Shaping a minibinder against an Aha1-like domain

Our target is an Activator of Hsp90 ATPase homologue 1/2-like C-terminal domain-containing protein. The site spans several strands and the helices and loops beside them, and it mixes aromatic, aliphatic and charged side chains.

Here is the target sequence: MKNQTYQIDIQAPASVVFHKMLDKETYKLWTSEFNPTSDYEGGWNKGDKIYFIGQNKEGKREGMVAKILENIPNEFVSIYHYGILDGDIEITEGPAVESWAGGTENYHFKEHNGITNVTVKVDTTEEYLSYFYETWPKALSRLKEICE

And here is the starting minibinder, 72 residues long: QDVREAIEAIRREFRRQMRRLAEEMREVRERGDDEESDEELKRLRWEMFFAWRRFQFRVRAVRAENEREDLQ

Structure prediction before any mutation:
Amino acid sequence: MKNQTYQIDIQAPASVVFHKMLDKETYKLWTSEFNPTSDYEGGWNKGDKIYFIGQNKEGKREGMVAKILENIPNEFVSIYHYGILDGDIEITEGPAVESWAGGTENYHFKEHNGITNVTVKVDTTEEYLSYFYETWPKALSRLKEICE
Amino acid sequence: QDVREAIEAIRREFRRQMRRLAEEMREVRERGDDEESDEELKRLRWEMFFAWRRFQFRVRAVRAENEREDLQ
């Protein structure tokens, strides 16, 4: 498992950037770089279960099953990916005990003089490096456009 | 049940899916470079990412179930 870091500076307050990143309508816009049908179902509060979903060509729901490990408003979000959603069927790696060190996706927000640095730290495997390297910068650029 | 046989079946399904997706991507690229093609490629790349994750979790689930059955 490799940890990748992506950053962008956005000329907006952290409260604006945080909300645009997580709010459903703007979430769908900046994540469209990953999948044009990208969406989520669930909540962002600490302990909440959340699905990060898309649709295949036949309209079937496909996505990631996750848990919010932490949410500090305007500062930090930690997401733990522990399964996949295949239609209505969830496939997980089994017991949740001691899975906390597994694949995480963390968002850091730091504001200075009206400019917010967004840092995304995401665990990945060698197989996904190229996909993430090509896509995360584009997605963050879309978030910047939405916020400014 | 033979855990190895179950995992091999999952691996065969994954390989077939990846071959289909790679062929679809090749076909889309041959049709041209417009906005519709670009969006279709995004979806296909996401499908490949999802297929890999699904494969990983399906294998893990089979192994975890077998360990529980062995602990009687």
């Amino acid at each position: 498992m490799k940890n990748q870091t992506y950053q962008i500076d956005i000329q907006a307050p952290a409260s604006v950037v945080f909300h645009k990143m997580l709010d459903k309508e703007t979430y769908k816009l900046w994540t469209s770089e990953f999948n044009p049908t990208s969406d989520y179902e669930g909540g962002w509060n600490k302990g909440d279960k959340i699905y990060f979903i898309g649709q295949n060509k036949e309209g079937k729901r496909e996505g990631m099953v996750a848990k919010i490990l932490e949410n500090i408003p305007n500062e930090f979000v930690s997401i733990y990916h522990y399964g996949i959603l295949d239609g209505d069927i969830e496939i997980t790696e089994g017991p949740a005990v001691e899975s906390w060190a597994g694949g995480t996706e963390n968002y850091h927000f730091k504001e200075h003089n009206g400019i917010t640095n967004v840092t995304v730290k995401v665990d990945t495997t060698e197989e996904y490096l190229s996909y993430f390297y090509e896509t995360w910068p584009k997605a963050l650029s879309r978030l910047k456009e939405i916020c400014e | 049940q033979d855990v190895r046989e179950a995992i091999e079946a999952i691996r065969r399904e994954f390989r077939r899916q990846m071959r289909r997706l790679a062929e679809e991507m090749r076909e889309v690229r041959e049709r041209g470079d417009d906005e519709e093609s670009d969006e279709e490629l995004k979806r296909l790349r996401w499908e490949m990412f999802f297929a890999w994750r699904r494969f990983q979790f399906r294998v893990r689930a089979v192994r975890a179930e077998n360990e529980r059955e062995d602990l009687q």

The structures and outcomes we will discuss all come from computation, so they are plausible predictions that no experiment has checked. The binder meets the target mainly through its second helix, where each swap sits unless I say otherwise. Every variant makes one swap in the parent sequence, meaning the best binder so far, and is judged against it.

We begin with F to A at position 50. The phenylalanine lies against the target's E62, G63, I84, L85 and D86. This variant is predicted to bind far worse. It has no reliable placement on the target, probably because a methyl group cannot cover the surface that the ring did.

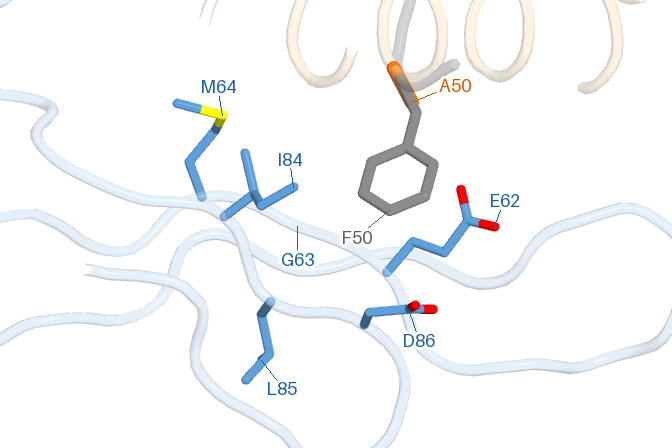
F to A at position 50, with the old side chain gray, the new one orange, and target residues including E62, G63 and I84 blue. Only one of the repeated predictions is pictured each time, with dashes for its possible hydrogen bonds; the text goes by what most predictions agree on, which may be fewer bonds.

Next is R to N at position 45, where the arginine rests on the target's Y131. The swap is predicted to be very harmful. Asparagine still touches Y131, so the contacts alone don't explain this; arginine's length or charge may matter.

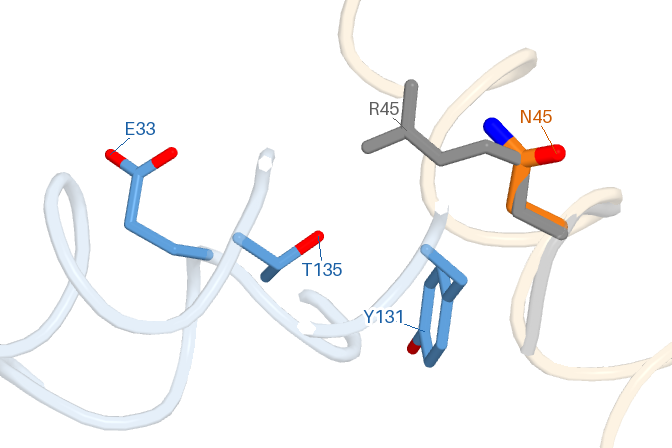
R to N at position 45, beside target E33, Y131 and T135.

Now take F to L at position 57. This ring meets the target's Y82, G83, I84, T92 and E93. The variant is predicted to bind worse. Leucine loses Y82 and T92, and the salt bridge from binder R54 to target D86 disappears. A smaller side chain seems to seat the helix differently.

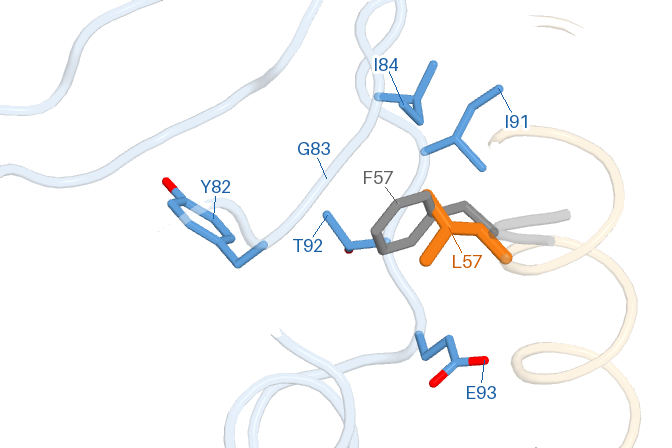
F to L at position 57, with target Y82, G83, I84 and E93.

What about W to M at position 46? The tryptophan contacts the target's N35, G54 and E62. With methionine, the design is predicted to bind much worse, and its position becomes uncertain. Glycine leaves backbone exposed, which a flat ring likely covers better than a flexible chain.

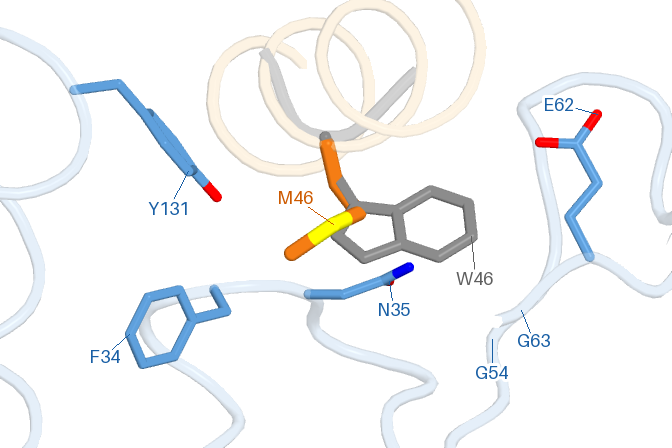
W to M at position 46, among target N35, G54 and E62.

We return to the arginine on the target's Y131, with R to D at position 45. This is predicted to be severely harmful. No dependable complex emerges. Aspartate is short and negative, and the target's nearby E33 may repel it.

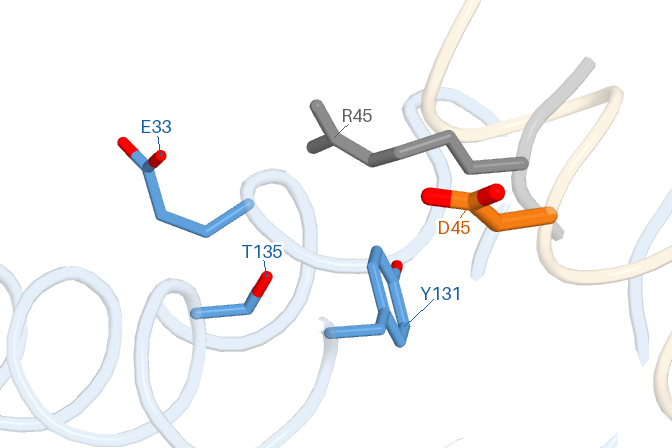
R to D at position 45, near target E33 and Y131.

R to E at position 45 replaces that same neighbour of target Y131 with a longer acid. It too is predicted to bind far worse, again without a clear placement. Asparagine, aspartate and glutamate all give up the positive guanidinium group, which plausibly suits both the tyrosine ring and its acidic surroundings.

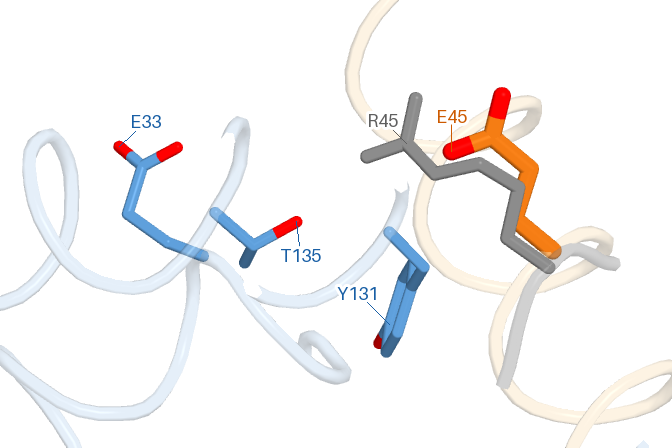
R to E at position 45, near target E33 and Y131.

Consider R to I at position 58, where arginine leans on the target's I91. The swap is predicted to be harmful. Isoleucine keeps that contact, so the cause is unclear, but a hydrophobic partner need not call for a hydrophobic replacement.

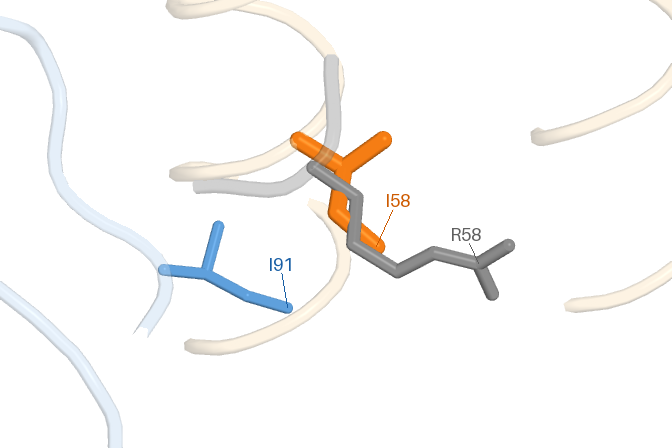
R to I at position 58, opposite target I91.

A to S at position 61 adds a hydroxyl to a residue that just grazes the target's I91 and T92. The variant is predicted to bind much worse. Serine makes no lasting contact, and binder R54 switches its salt bridge from target D86 to E62. Serine's weaker preference for helices may unsettle this stretch.

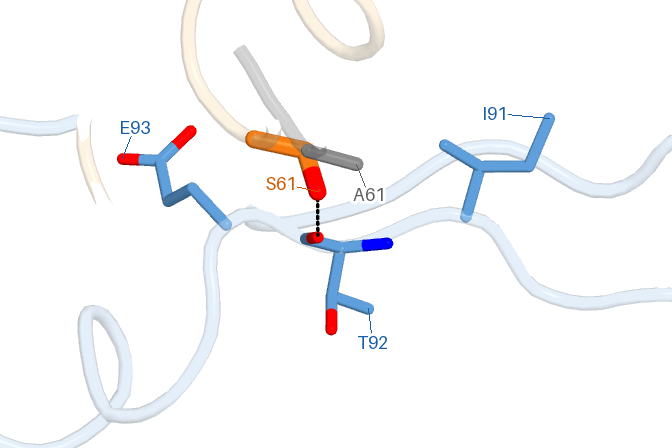
A to S at position 61, with target I91, T92 and E93.

Now comes W to F at position 52, where tryptophan lies along the target's loop residues E127 and Y128. This variant is predicted to bind better, and it becomes the parent sequence. Phenylalanine touches the same residues. Perhaps the smaller ring fits the loop more comfortably, though the contacts don't settle that.

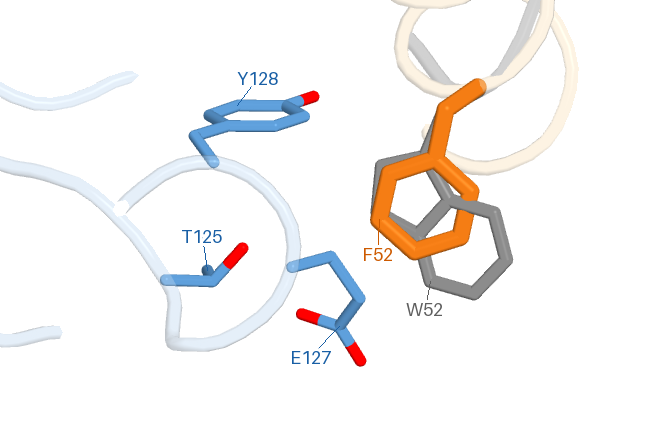
W to F at position 52, beside target T125, E127 and Y128.

With binder F52 in place, we revisit F to L at position 57, whose ring now contacts target Y82, G83, I84 and E93. Here the swap is predicted to be very harmful. Leucine trades Y82 and E93 for the target's I91 and W100, while binder F49 loses target M64. The disturbance appears to spread along the helix.

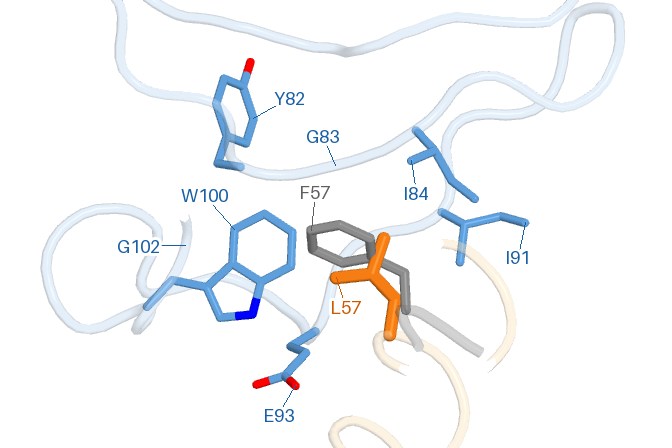
F to L at position 57, among target Y82, I84, I91 and W100.

In R to K at position 54, we change an arginine that touches target I84 and forms a salt bridge with D86. The variant is predicted to bind about as well, and the parent sequence stays. Lysine preserves both interactions, suggesting that either long, positive side chain serves.

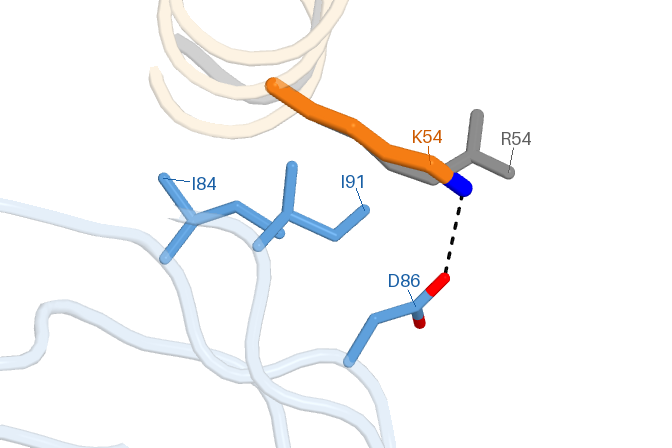
R to K at position 54, with target I84, D86 and I91.

Next door is R to L at position 53. The arginine contacts target M64 and Y128, with hydrogen bonds to Y128 and the G102 backbone. Leucine is predicted to be harmful. It keeps M64 and Y128, including a backbone hydrogen bond with the latter, and adds target I84. But the G102 bond is gone, and extra hydrophobic contact apparently cannot replace it.

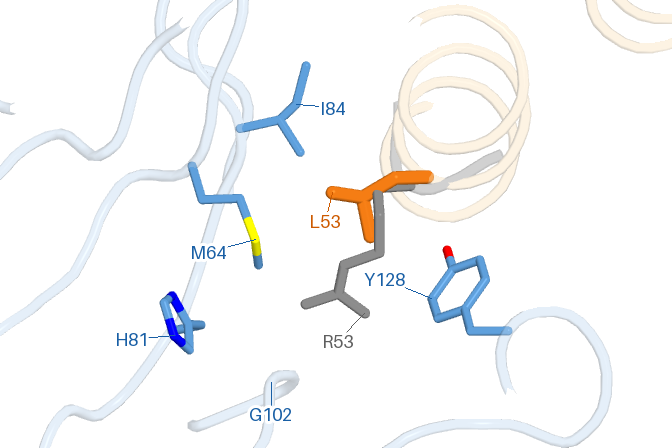
R to L at position 53, among target M64, I84, G102 and Y128.

For R to K at position 60, the original residue pairs with the charge of target E93 and hydrogen bonds to the A101 backbone. The swap is predicted to be harmless, with no clear gain, so it isn't kept. Lysine loses A101 but retains the salt bridge, which may be enough here.

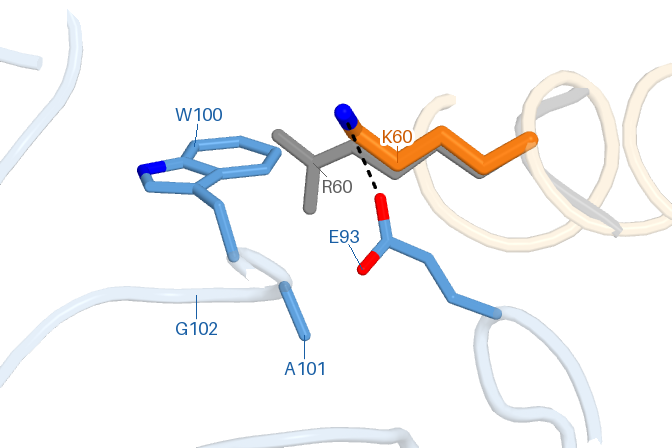
R to K at position 60, near target E93 and A101.

K to E at position 42 reverses the charge of a lysine that touches target P36 and forms a salt bridge with E33. This variant is predicted to bind far worse. It cannot be placed with confidence, likely because an attraction to E33 has become a repulsion.

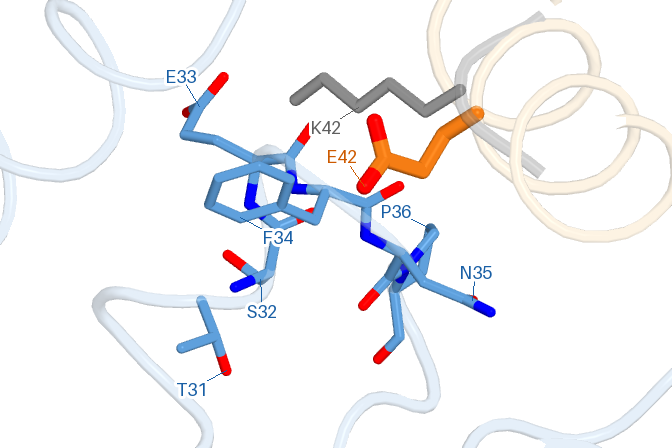
K to E at position 42, overlaid on the earlier design's pose, with target E33 and P36.

With A to V at position 64, we enlarge a residue that only brushes the target's G94. The result is predicted to bind worse. Valine reaches target V97, but binder F49 loses target M64. The branched side chain may nudge the helix away from a more useful contact.

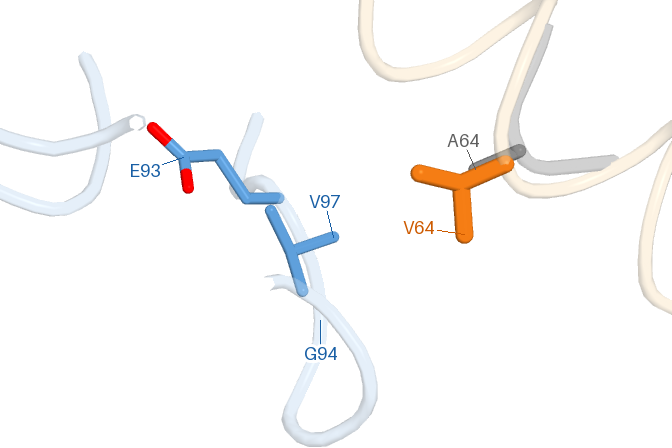
A to V at position 64, beside target E93, G94 and V97.

Over on the first helix, E to D at position 24 shortens an acid that pairs with the target's K57. This is predicted to be harmless, and the parent sequence is unchanged. Aspartate has no consistent target contact, so that salt bridge probably contributes little.

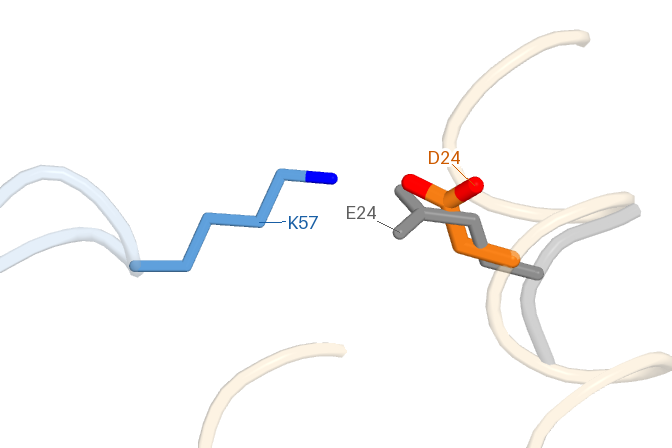
E to D at position 24, opposite target K57.

Back on the second helix, F to W at position 49 alters a ring surrounded by target M64, Y128, Y131 and F132. The swap is predicted to be helpful, and it joins F52 in the parent sequence. Tryptophan keeps those neighbours and may fill their largely aromatic pocket more fully. Elsewhere, binder R53 gains target T125, while binder F50 and F57 lose target L85 and E93, respectively.

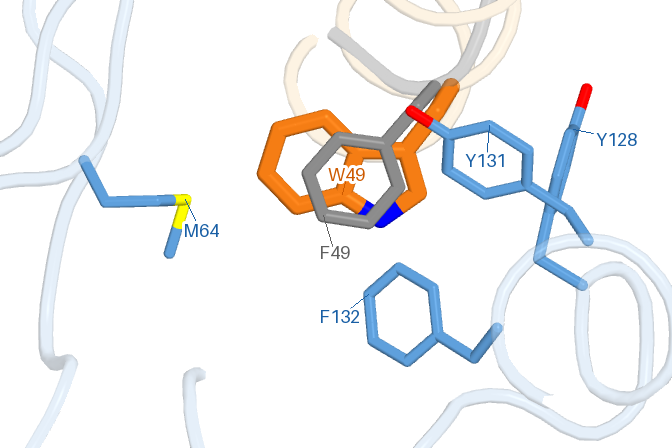
F to W at position 49, among target M64, Y128, Y131 and F132.

Now try Q to P at position 56, where glutamine only skims the target's T125. The variant is predicted to bind much worse. Proline makes no stable contact, binder F52 loses T125, and binder M48 loses its backbone hydrogen bond with target Y128. Lacking a backbone amide hydrogen, proline probably distorts the helix in the middle of the interface.

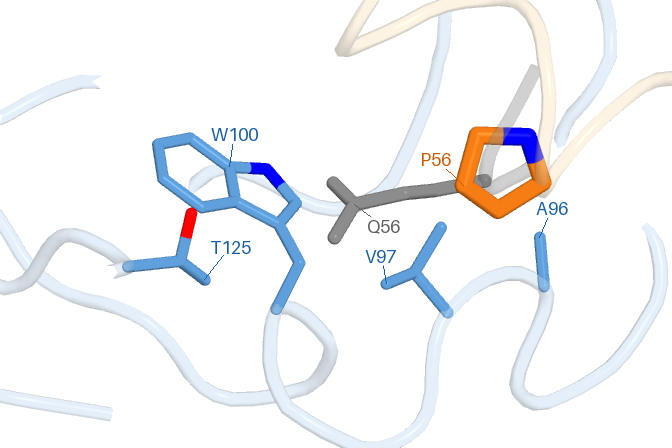
Q to P at position 56, near target V97, W100 and T125.

We take up F to L at position 57 again, now alongside binder W49 and F52. The ring here meets target M64, Y82, G83, I84 and A101. The swap is predicted to be strongly harmful. Leucine keeps G83 and I84 and gains target W100, but binder R53 loses its hydrogen bond to target G102. In every background leucine misses Y82, which suggests that the ring's reach matters.

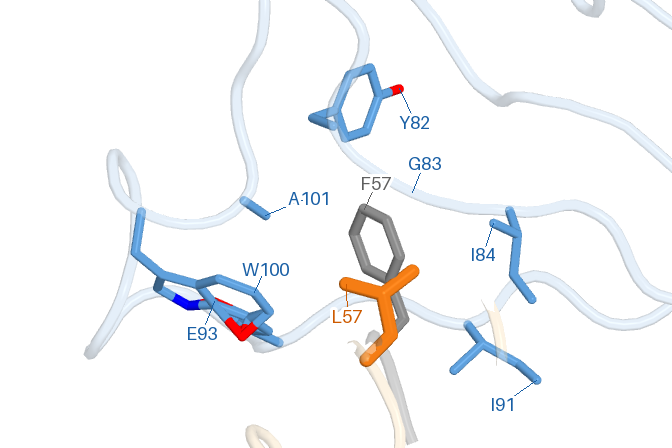
F to L at position 57, with target Y82, I84, W100 and A101.

The best design therefore carries W to F at position 52 and F to W at position 49. It is predicted to bind far better than the starting design, and its interface is modelled with confidence.

Here is its sequence: QDVREAIEAIRREFRRQMRRLAEEMREVRERGDDEESDEELKRLRWEMWFAFRRFQFRVRAVRAENEREDLQ

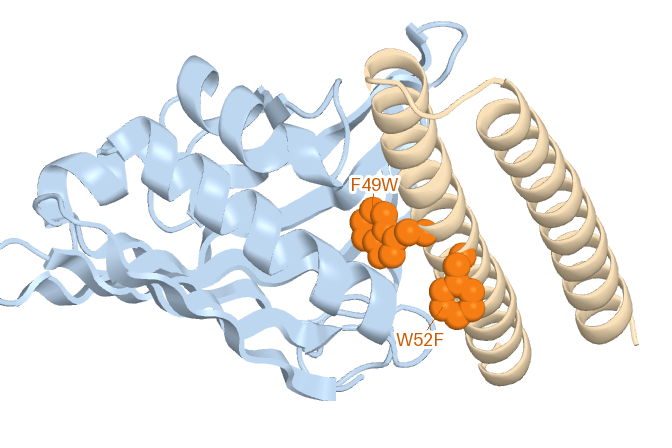
The final complex, with the target pale blue, the binder pale orange, and the changed binder side chains W49 and F52 as orange spheres.

So what does this target want? The predictions favor an unbroken helix with an aromatic face. Binder W46 and F50 cover the strands around target G54, G63 and I84, while binder F57 reaches target Y82. Ring size is a local choice: tryptophan is preferred at position 49, between the target's methionine and aromatic residues, and phenylalanine at position 52, against the loop.

Around those rings, the predictions favor positive side chains: binder K42 by target E33, and arginines at positions 45, 53 and 58, by target Y131, the G102 backbone and I91, respectively. Lysine or arginine serves at binder positions 54 and 60, and the salt bridge from position 24 looks dispensable. The predictions argue against acids at binder positions 42 and 45, smaller nonaromatic residues at 46, 50 and 57, and proline at 56. They also favor keeping alanine over serine at 61 and over valine at 64, a reminder that a residue can matter even when it hardly meets the target.